# Side-chain replacements in an antibody Fv modelled against Enhancer of yellow 2

The target is the Enhancer of yellow 2 transcription factor of the melanogaster group.

Target sequence: MPNSKETGTDPDPVDDLKLSGSDSVALKDLLQKRLLECGWRKDIEEMIRHTIEERGVANLSRDQLAAEIVPHARALVPDVIKKEMLMRVRAALESSLPPEKN

Starting Fv, with each chain numbered sequentially: VH: EVQLVESGGGLVQPGGSLRLSCAASGFYFKIYIMNWVRQAPGKGLEWVGEIYIKANSYTTHYAESVKGRFTISRDDSKNSLYLQMNSLKTEDTAVYYCARLEIRGIDGGYIGSGFDPWGQGTTVTVSS VL: DIVMTQTPLSLSVTPGQPASISCKSSQSLVLSEGTTLLNWVLQKPGQSPQRLIYEVSKRASGVPDRFSGSGSGTDFTLKISRVEAEDVGVYYCMQLFSLPTFGQGTKLEIK

A model of the two together, with the target as the first chain:
Amino acid sequence: MPNSKETGTDPDPVDDLKLSGSDSVALKDLLQKRLLECGWRKDIEEMIRHTIEERGVANLSRDQLAAEIVPHARALVPDVIKKEMLMRVRAALESSLPPEKN
Amino acid sequence: EVQLVESGGGLVQPGGSLRLSCAASGFYFKIYIMNWVRQAPGKGLEWVGEIYIKANSYTTHYAESVKGRFTISRDDSKNSLYLQMNSLKTEDTAVYYCARLEIRGIDGGYIGSGFDPWGQGTTVTVSS
Amino acid sequence: DIVMTQTPLSLSVTPGQPASISCKSSQSLVLSEGTTLLNWVLQKPGQSPQRLIYEVSKRASGVPDRFSGSGSGTDFTLKISRVEAEDVGVYYCMQLFSLPTFGQGTKLEIK
């Protein structure tokens, strides 16, 4: 299994397309709802608290804290939520494509 | 301080079973992918397996040499990692270490940045 | 599985002299985004392994700058510019591109 954590991706045919403004807002709202429901924010808050306790507030800049937290915040997003968002993004982009001529 | 402490090693006959534990402290255990690595006497390091986090449905992967015989599990509420070893063979004799996978962010995800820390190890001897 | 091959398997060095260890992988360790997932691990006598270098050339916290890593694709080198007595131990390369695998180890001794 190449890249045991997460890979860089091959280009997807829809990667160059842009979502409509209304689709973008709806998908963002759905993602925020899903993350709230699964306790993602709570885990981030606990991770921040733990990092501050371990390092001490005097030894930790905003940039250093962000550098430690962001990779874990991304890793904490459940795979099922990532898959759902990807499917909905593809559907939204594909529905905006004109039919291909021969 | 960040620590990993293995326990549960001992003497067991071929074909037997043994369960190792790894107690974590000083860090938020539940967000880290955890690994088992072993070292046979006088030999090099051999990766045994890994367990992902809740976000990945606790997916596990194993070295071919132990697949089907060893099972990794974790209990995030107890900050504990486990290795269930069944159908043990003499070639499973080793010091067993648990190790935390560090990660770093990249565009579109994250990557592993090595094992840190490692535990002190627990010795398993498989002998008749 | 990706096979990691180290040379030499044993190295005896006079204090203050440089040391160099080679590691070759059976396939590229470069992710599509460009990062190379090659690590070096040190096990000092009687101790647990410790992280030394990650991503080919990045030193772990507390590792002196006399340690440096280099290489590309499948060929990697760990160098110690001036070996000290505390550097004795066994050095392993390890890949994280796929399921982790280690080299055989290189035992460094002081002469």

All structures and binding outcomes described here are computed predictions, and none comes from an experiment.

1. Once light-chain L96S is introduced, the predicted interaction weakens. In the template, the best design so far, Leu96 only grazes target Ser4, and the mutant cannot be placed reliably on the target. So slight a contact hardly explains the loss, although the leucine may support the shape of CDR-L3. Leu96 is retained.

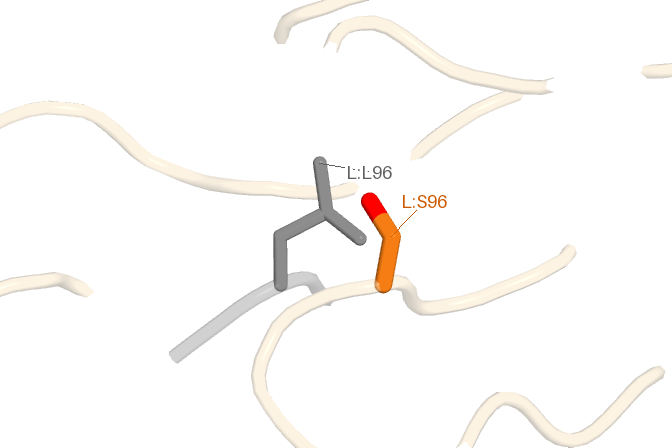
Light-chain L96S is shown with the old side chain gray and the new one orange; target residues, blue in other close-ups, are too distant to appear. These views use one predicted model apiece and draw its polar contacts as dashes; the text counts only contacts that most of the models share.

2. Carrying heavy-chain I31V, the modelled complex appears about as stable as the template. Ile31 in CDR-H1 rests against target Met47, His72 and Leu76. Valine keeps these contacts and adds a hydrogen bond from its backbone to His72. The extra carbon of isoleucine thus seems dispensable, and the template is unchanged.

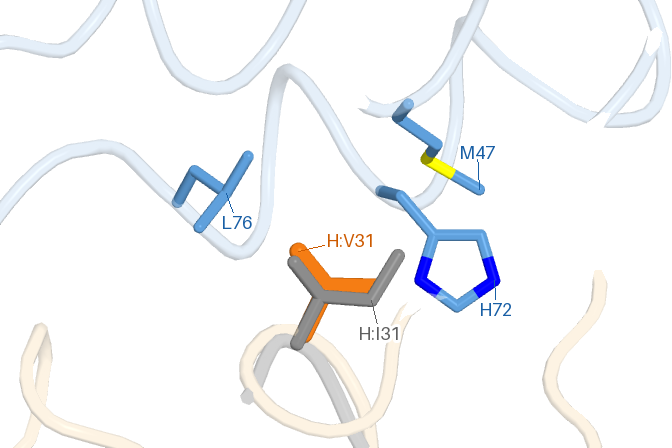
Heavy-chain I31V is shown with target Met47, His72 and Leu76.

3. If we introduce heavy-chain F27W, predicted binding holds steady. Phe27 in CDR-H1 hydrogen-bonds through its backbone to target His50, whereas tryptophan makes no persistent contact. Heavy-chain Leu101 also loses target Lys5, and light-chain Leu31 loses target Asn3. These contacts apparently contribute little, and the replacement is not adopted.

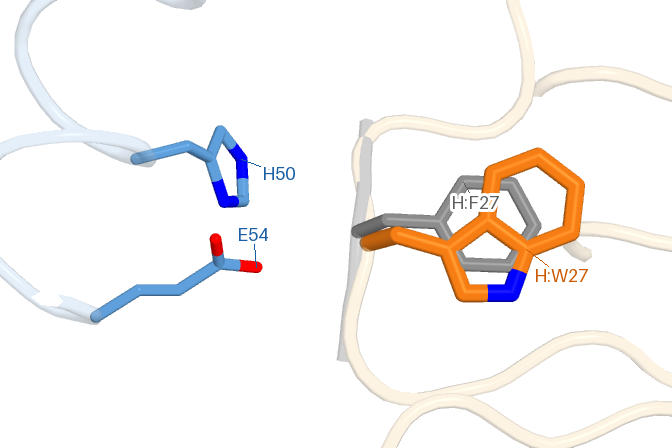
Heavy-chain F27W is shown with target His50 and Glu54.

4. Assessed in silico, heavy-chain A55W looks like a large downgrade. Ala55 in CDR-H2 lies against target Leu76 and shares a main-chain hydrogen bond with target Asp79, while the mutant has no dependable binding geometry. Backbones this close probably leave no room for an indole ring, and alanine stays.

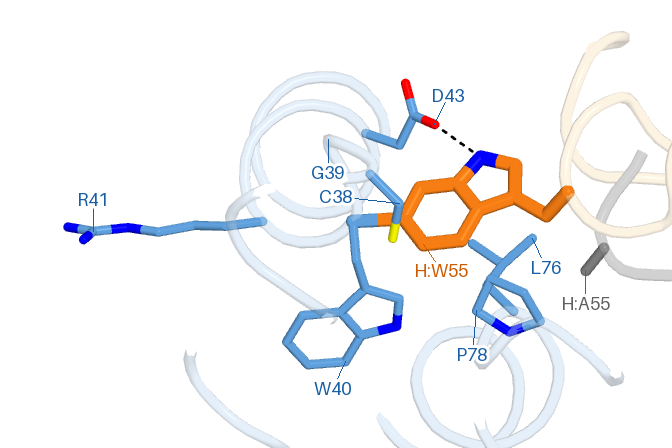
Heavy-chain A55W is shown among target residues including Trp40, Arg41, Asp43, Leu76 and Pro78.

5. Once heavy-chain I53Q is introduced, the computed interaction weakens greatly. Ile53 in CDR-H2 only brushes target Ala75 and Leu76, and the mutant's placement is uncertain. A polar amide may suit this nonpolar patch poorly, or isoleucine may brace its own loop, since the light contacts alone do not account for the effect. Ile53 is kept.

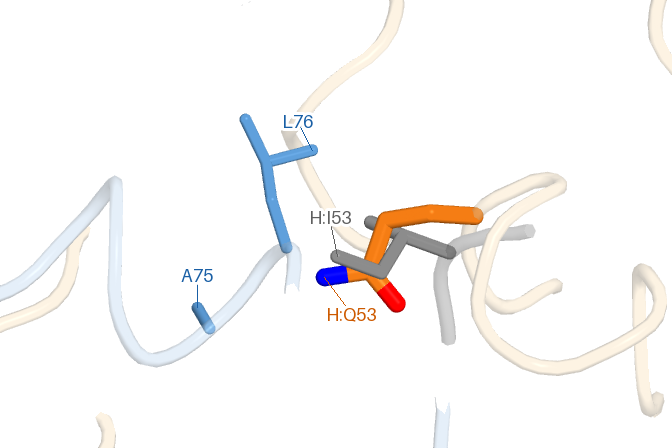
Heavy-chain I53Q is shown with target Ala75 and Leu76.

6. Carrying heavy-chain I103V with light-chain F97L and S98V, the modelled complex appears less stable than the template. Before replacement, Ile103 in CDR-H3 sits against target Pro71 and His72. In CDR-L3, Phe97 forms a main-chain hydrogen bond with target Asn3, and Ser98 skims target Pro2 and Asn3. The mutant yields no trustworthy arrangement, and the loss cannot be assigned to any single replacement. All three are set aside.

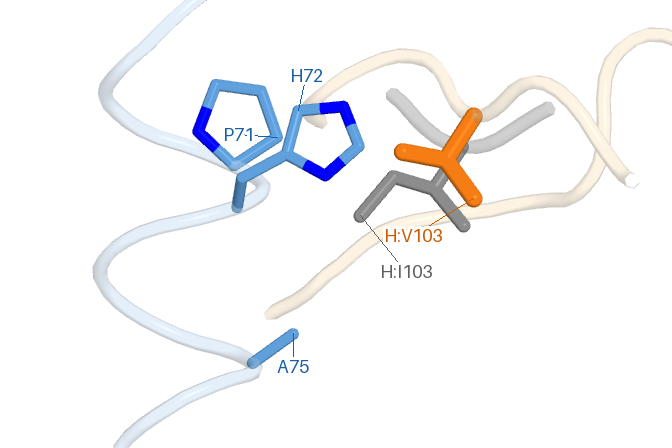
Heavy-chain I103V is shown with target Pro71, His72 and Ala75.

7. If we introduce heavy-chain Y28R and Y110R with light-chain L96I, predicted binding is far looser. In the template, Tyr28 in CDR-H1 covers target Glu46, Met47 and His50, and its backbone hydrogen-bonds to His50. Tyr110 in CDR-H3 meets target Lys5 and Ala75, while Leu96 is marginal to the interface. The mutant's contacts cannot be read with confidence. Exchanging aromatic rings for flexible, charged chains plausibly costs packing, but the effects are not separable, and none of the replacements is kept.

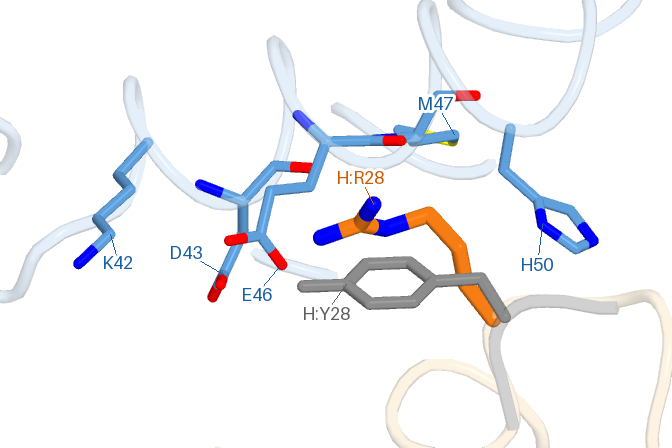
Heavy-chain Y28R is superimposed on the template's pose beside target Lys42, Asp43, Glu46, Met47 and His50.

8. Evaluated computationally, heavy-chain Y32P is a step down. Tyr32 in CDR-H1 leans on target His72, and the mutant has no well-defined position on the target. Proline removes the aromatic ring and restricts the backbone, either of which could disturb this loop. The template keeps tyrosine.

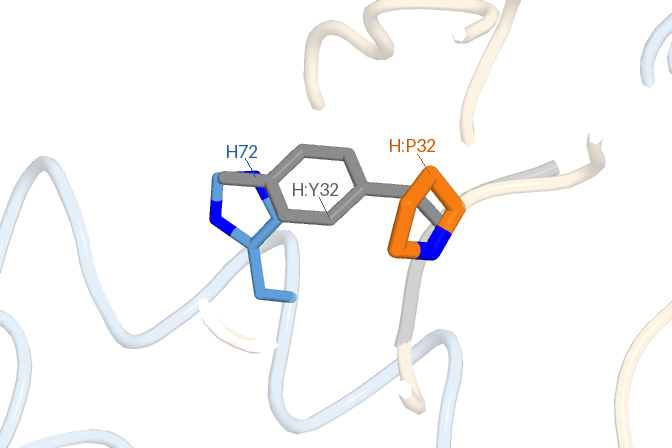
Heavy-chain Y32P is shown with target His72.

9. Once heavy-chain I31T is introduced, the predicted interaction persists essentially unaltered. Threonine preserves isoleucine's contacts with target Met47, His72 and Leu76, and hydrogen-bonds to His72 through both backbone and hydroxyl. Elsewhere, heavy-chain Leu101 parts from target Lys5, and light-chain Leu31 from target Asn3. Gains and losses may cancel, and the template stands.

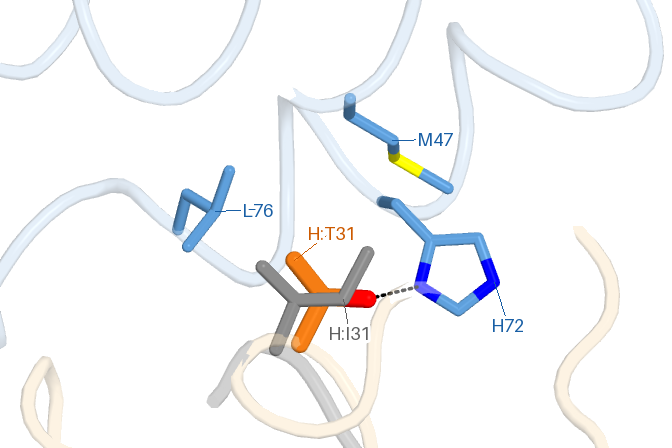
Heavy-chain I31T is shown with target Met47, His72 and Leu76.

10. Carrying heavy-chain A55K, the modelled complex appears far less stable than the template. Alanine's close fit against target Leu76 and Asp79 gives way to an uncertain arrangement. Lysine could in principle pair with Asp79, yet it fares poorly, as tryptophan does. Since these side chains share little except being large, size is the likely constraint, and Ala55 remains.

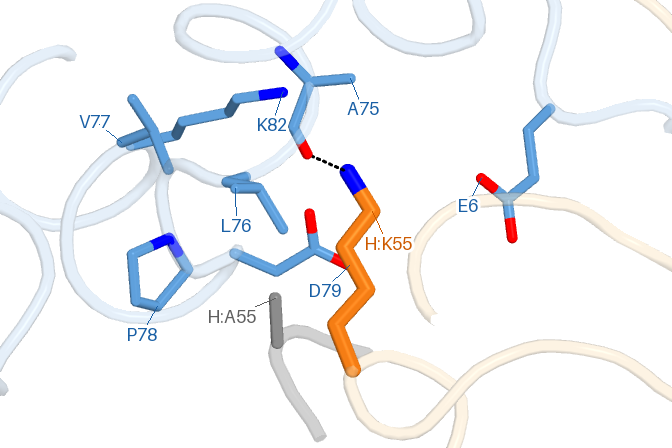
Heavy-chain A55K is shown among target residues including Leu76, Pro78, Asp79 and Lys82.

11. If we introduce heavy-chain Y110G, much looser binding is predicted. Glycine removes the ring that lies against target Lys5 and Ala75, and no reliable complex emerges. Here the position is changed alone, which establishes its importance in the model. Lost packing and a more flexible CDR-H3 are both plausible causes. Tyr110 is retained.

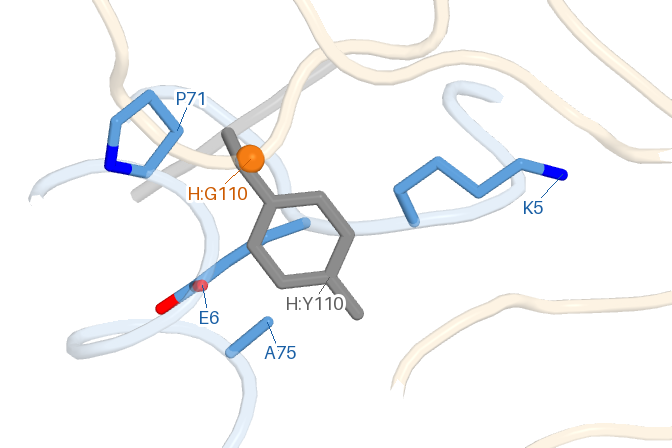
Heavy-chain Y110G is superimposed on the template's pose beside target Lys5, Glu6, Pro71 and Ala75.

12. Assessed in silico, heavy-chain Y52K looks like an upgrade. Tyr52 in CDR-H2 contacts target Ser4 and Lys5 and hydrogen-bonds to the Ser4 backbone. Lysine instead lies along target Met1 and bonds to its backbone, and the pose shifts. Heavy-chain Glu50 gains packing and a hydrogen bond with target Met1, and heavy-chain Leu101 moves from target Lys5 to Pro2. Heavy-chain Tyr110 releases target Lys5, and light-chain Leu31 releases target Asn3. The benefit may come from a better seating of the target's N-terminus. This mutant becomes the template.

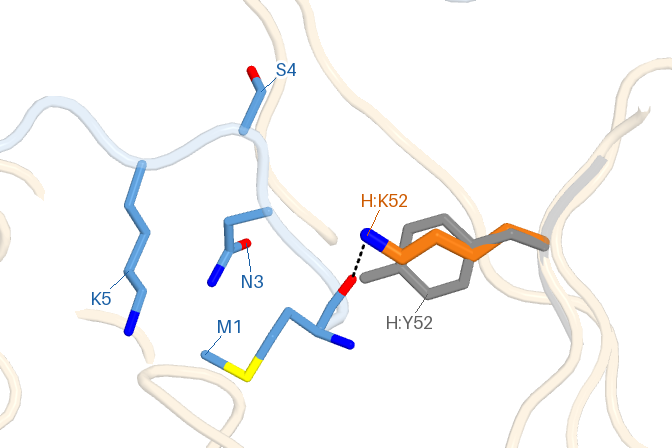
Heavy-chain Y52K is shown with target Met1, Asn3, Ser4 and Lys5.

13. Once heavy-chain I31S is introduced, the predicted interaction strengthens. Serine gives up isoleucine's contact with target Met47, stays against His72 and Leu76, and hydrogen-bonds to His72 through backbone and hydroxyl. Nearby, heavy-chain Tyr28 gains hydrogen bonds to target Glu46 and the Asp43 backbone, and heavy-chain Lys30 moves its salt bridge from target Asp43 to Glu46. Heavy-chain Glu50 and Lys52 lose their packing with target Met1. Threonine forms the same His72 bonds without benefit, albeit on an earlier template, so serine's smaller size may be what lets CDR-H1 settle. The replacement is carried forward.

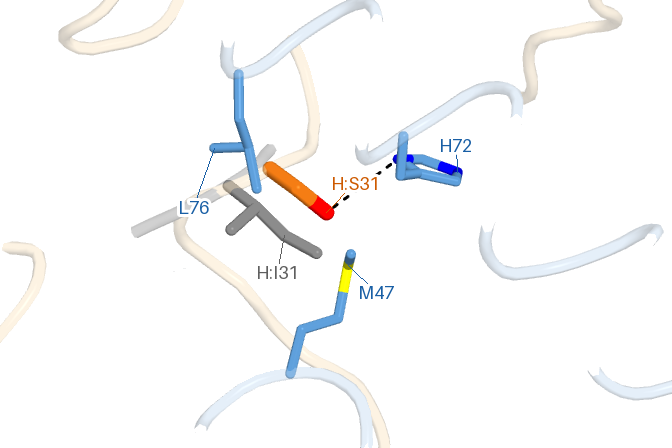
Heavy-chain I31S is shown with target Met47, His72 and Leu76.

14. Carrying heavy-chain E50M, the modelled complex appears about as stable as the template. Glu50 in CDR-H2 now has only glancing contact with target Met1 and Pro2, whereas methionine nestles against both. Added nonpolar contact at this chain end seems to be worth little, and Glu50 stays.

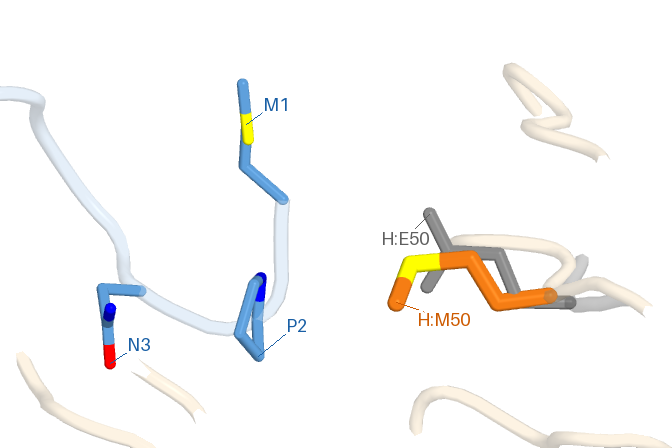
Heavy-chain E50M is shown with target Met1, Pro2 and Asn3.

15. If we introduce heavy-chain G112D with light-chain L31R and S32D, predicted binding is tighter. In the template, Gly112 in CDR-H3 grazes target Asn3. In CDR-L1, Leu31 rests on target Glu6, and Ser32 brushes target Glu6 and Thr7. None of the new side chains holds a lasting target contact, although heavy-chain Tyr110 gains packing against target Pro71. Direct contacts therefore do not explain the gain, which may reflect altered loop positions. No single replacement can be credited, and all three enter the template.

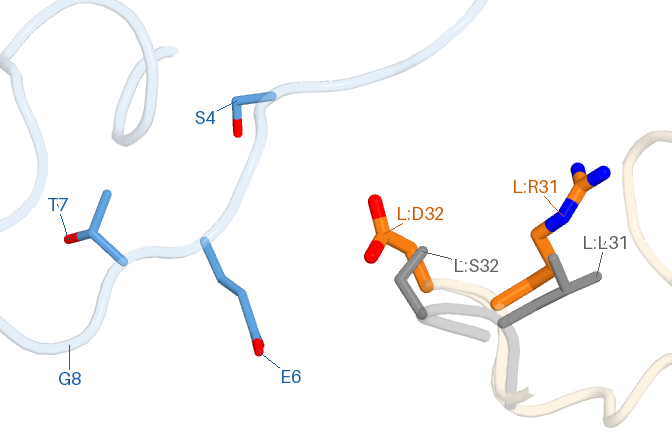
Light-chain L31R and S32D are shown with target Ser4, Glu6, Thr7 and Gly8.

16. Evaluated computationally, heavy-chain Y28W makes little difference. Tryptophan keeps tyrosine's packing against target Glu46, Met47 and His50 and extends it to Asp43 and Leu76, but forfeits the hydrogen bonds to Glu46 and the Asp43 backbone. The broader ring may compensate for the missing hydroxyl. Tyr28 is kept.

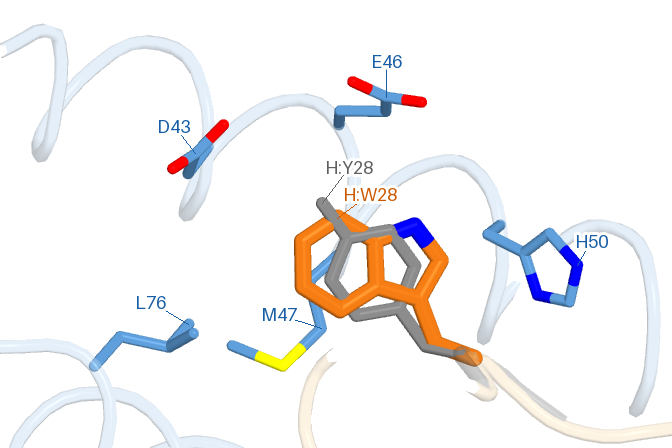
Heavy-chain Y28W is shown with target Asp43, Glu46, Met47, His50 and Leu76.

17. Once heavy-chain R104S is introduced, the computed interaction remains much the same. Arginine and serine at this CDR-H3 position both just reach target Pro71, suggesting that neither length nor charge matters much. Heavy-chain Ile53 loses its packing against target Ala75 without evident cost. The template is unchanged.

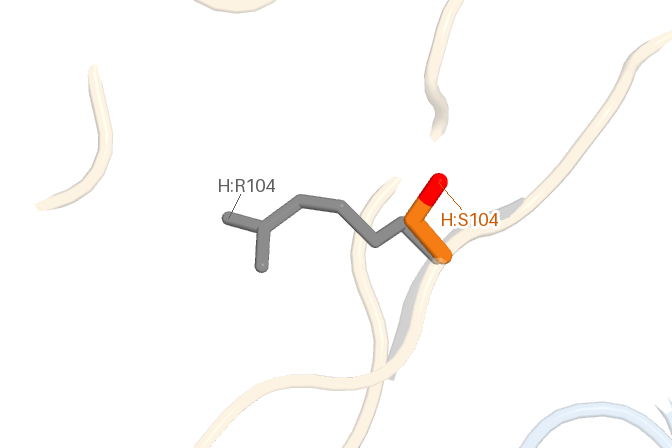
Heavy-chain R104S is shown with no target residue near enough to be drawn.

The best design of the series carries heavy-chain I31S, Y52K and G112D with light-chain L31R and S32D. Its predicted binding is far better than that of the starting Fv, and its interface is modelled with confidence.

Final sequence: VH: EVQLVESGGGLVQPGGSLRLSCAASGFYFKSYIMNWVRQAPGKGLEWVGEIKIKANSYTTHYAESVKGRFTISRDDSKNSLYLQMNSLKTEDTAVYYCARLEIRGIDGGYIDSGFDPWGQGTTVTVSS VL: DIVMTQTPLSLSVTPGQPASISCKSSQSLVRDEGTTLLNWVLQKPGQSPQRLIYEVSKRASGVPDRFSGSGSGTDFTLKISRVEAEDVGVYYCMQLFSLPTFGQGTKLEIK

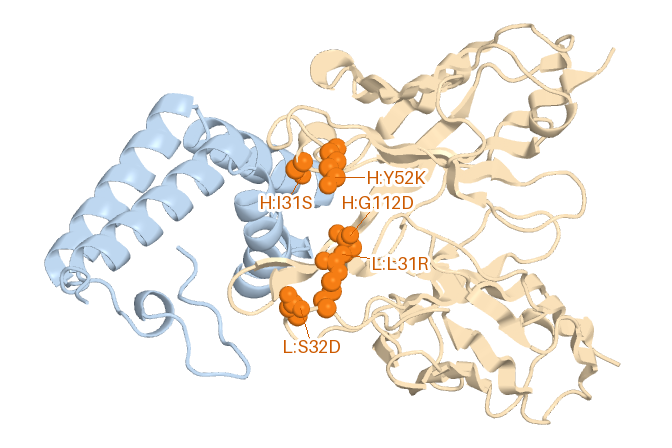
The whole final complex is shown with the target pale blue, the Fv pale orange and the side chains that differ from the start as orange spheres.

The predictions favor a binder whose heavy chain spans two largely helical stretches of the target, Asp43 to Glu54 and Pro71 to Lys82. In CDR-H1, they favor an aromatic ring at position 28 over target Glu46, Met47 and His50, and a small hydroxyl-bearing residue at 31 beside target His72. Heavy-chain Tyr32 also engages that histidine, while heavy-chain Lys30 pairs with target Glu46.

In CDR-H2, lysine is preferred to tyrosine at 52, nonpolar Ile53 suits target Ala75 and Leu76, and compact Ala55 joins Asn56 in hydrogen bonding to target Asp79. In CDR-H3, Ile103 covers target Pro71 and His72, the ring of Tyr110 covers target Pro71, Arg74 and Ala75, and the backbones of Ile106 and Gly109 bond to target Arg74. Charged residues at heavy-chain 112 and light-chain 31 and 32 are favored as a group.

The predictions argue against bulk at heavy-chain 55, glutamine at 53, proline at 32 and loss of the ring at 110, as well as serine at light-chain 96. Extra packing on the target's N-terminus brings no predicted advantage by itself.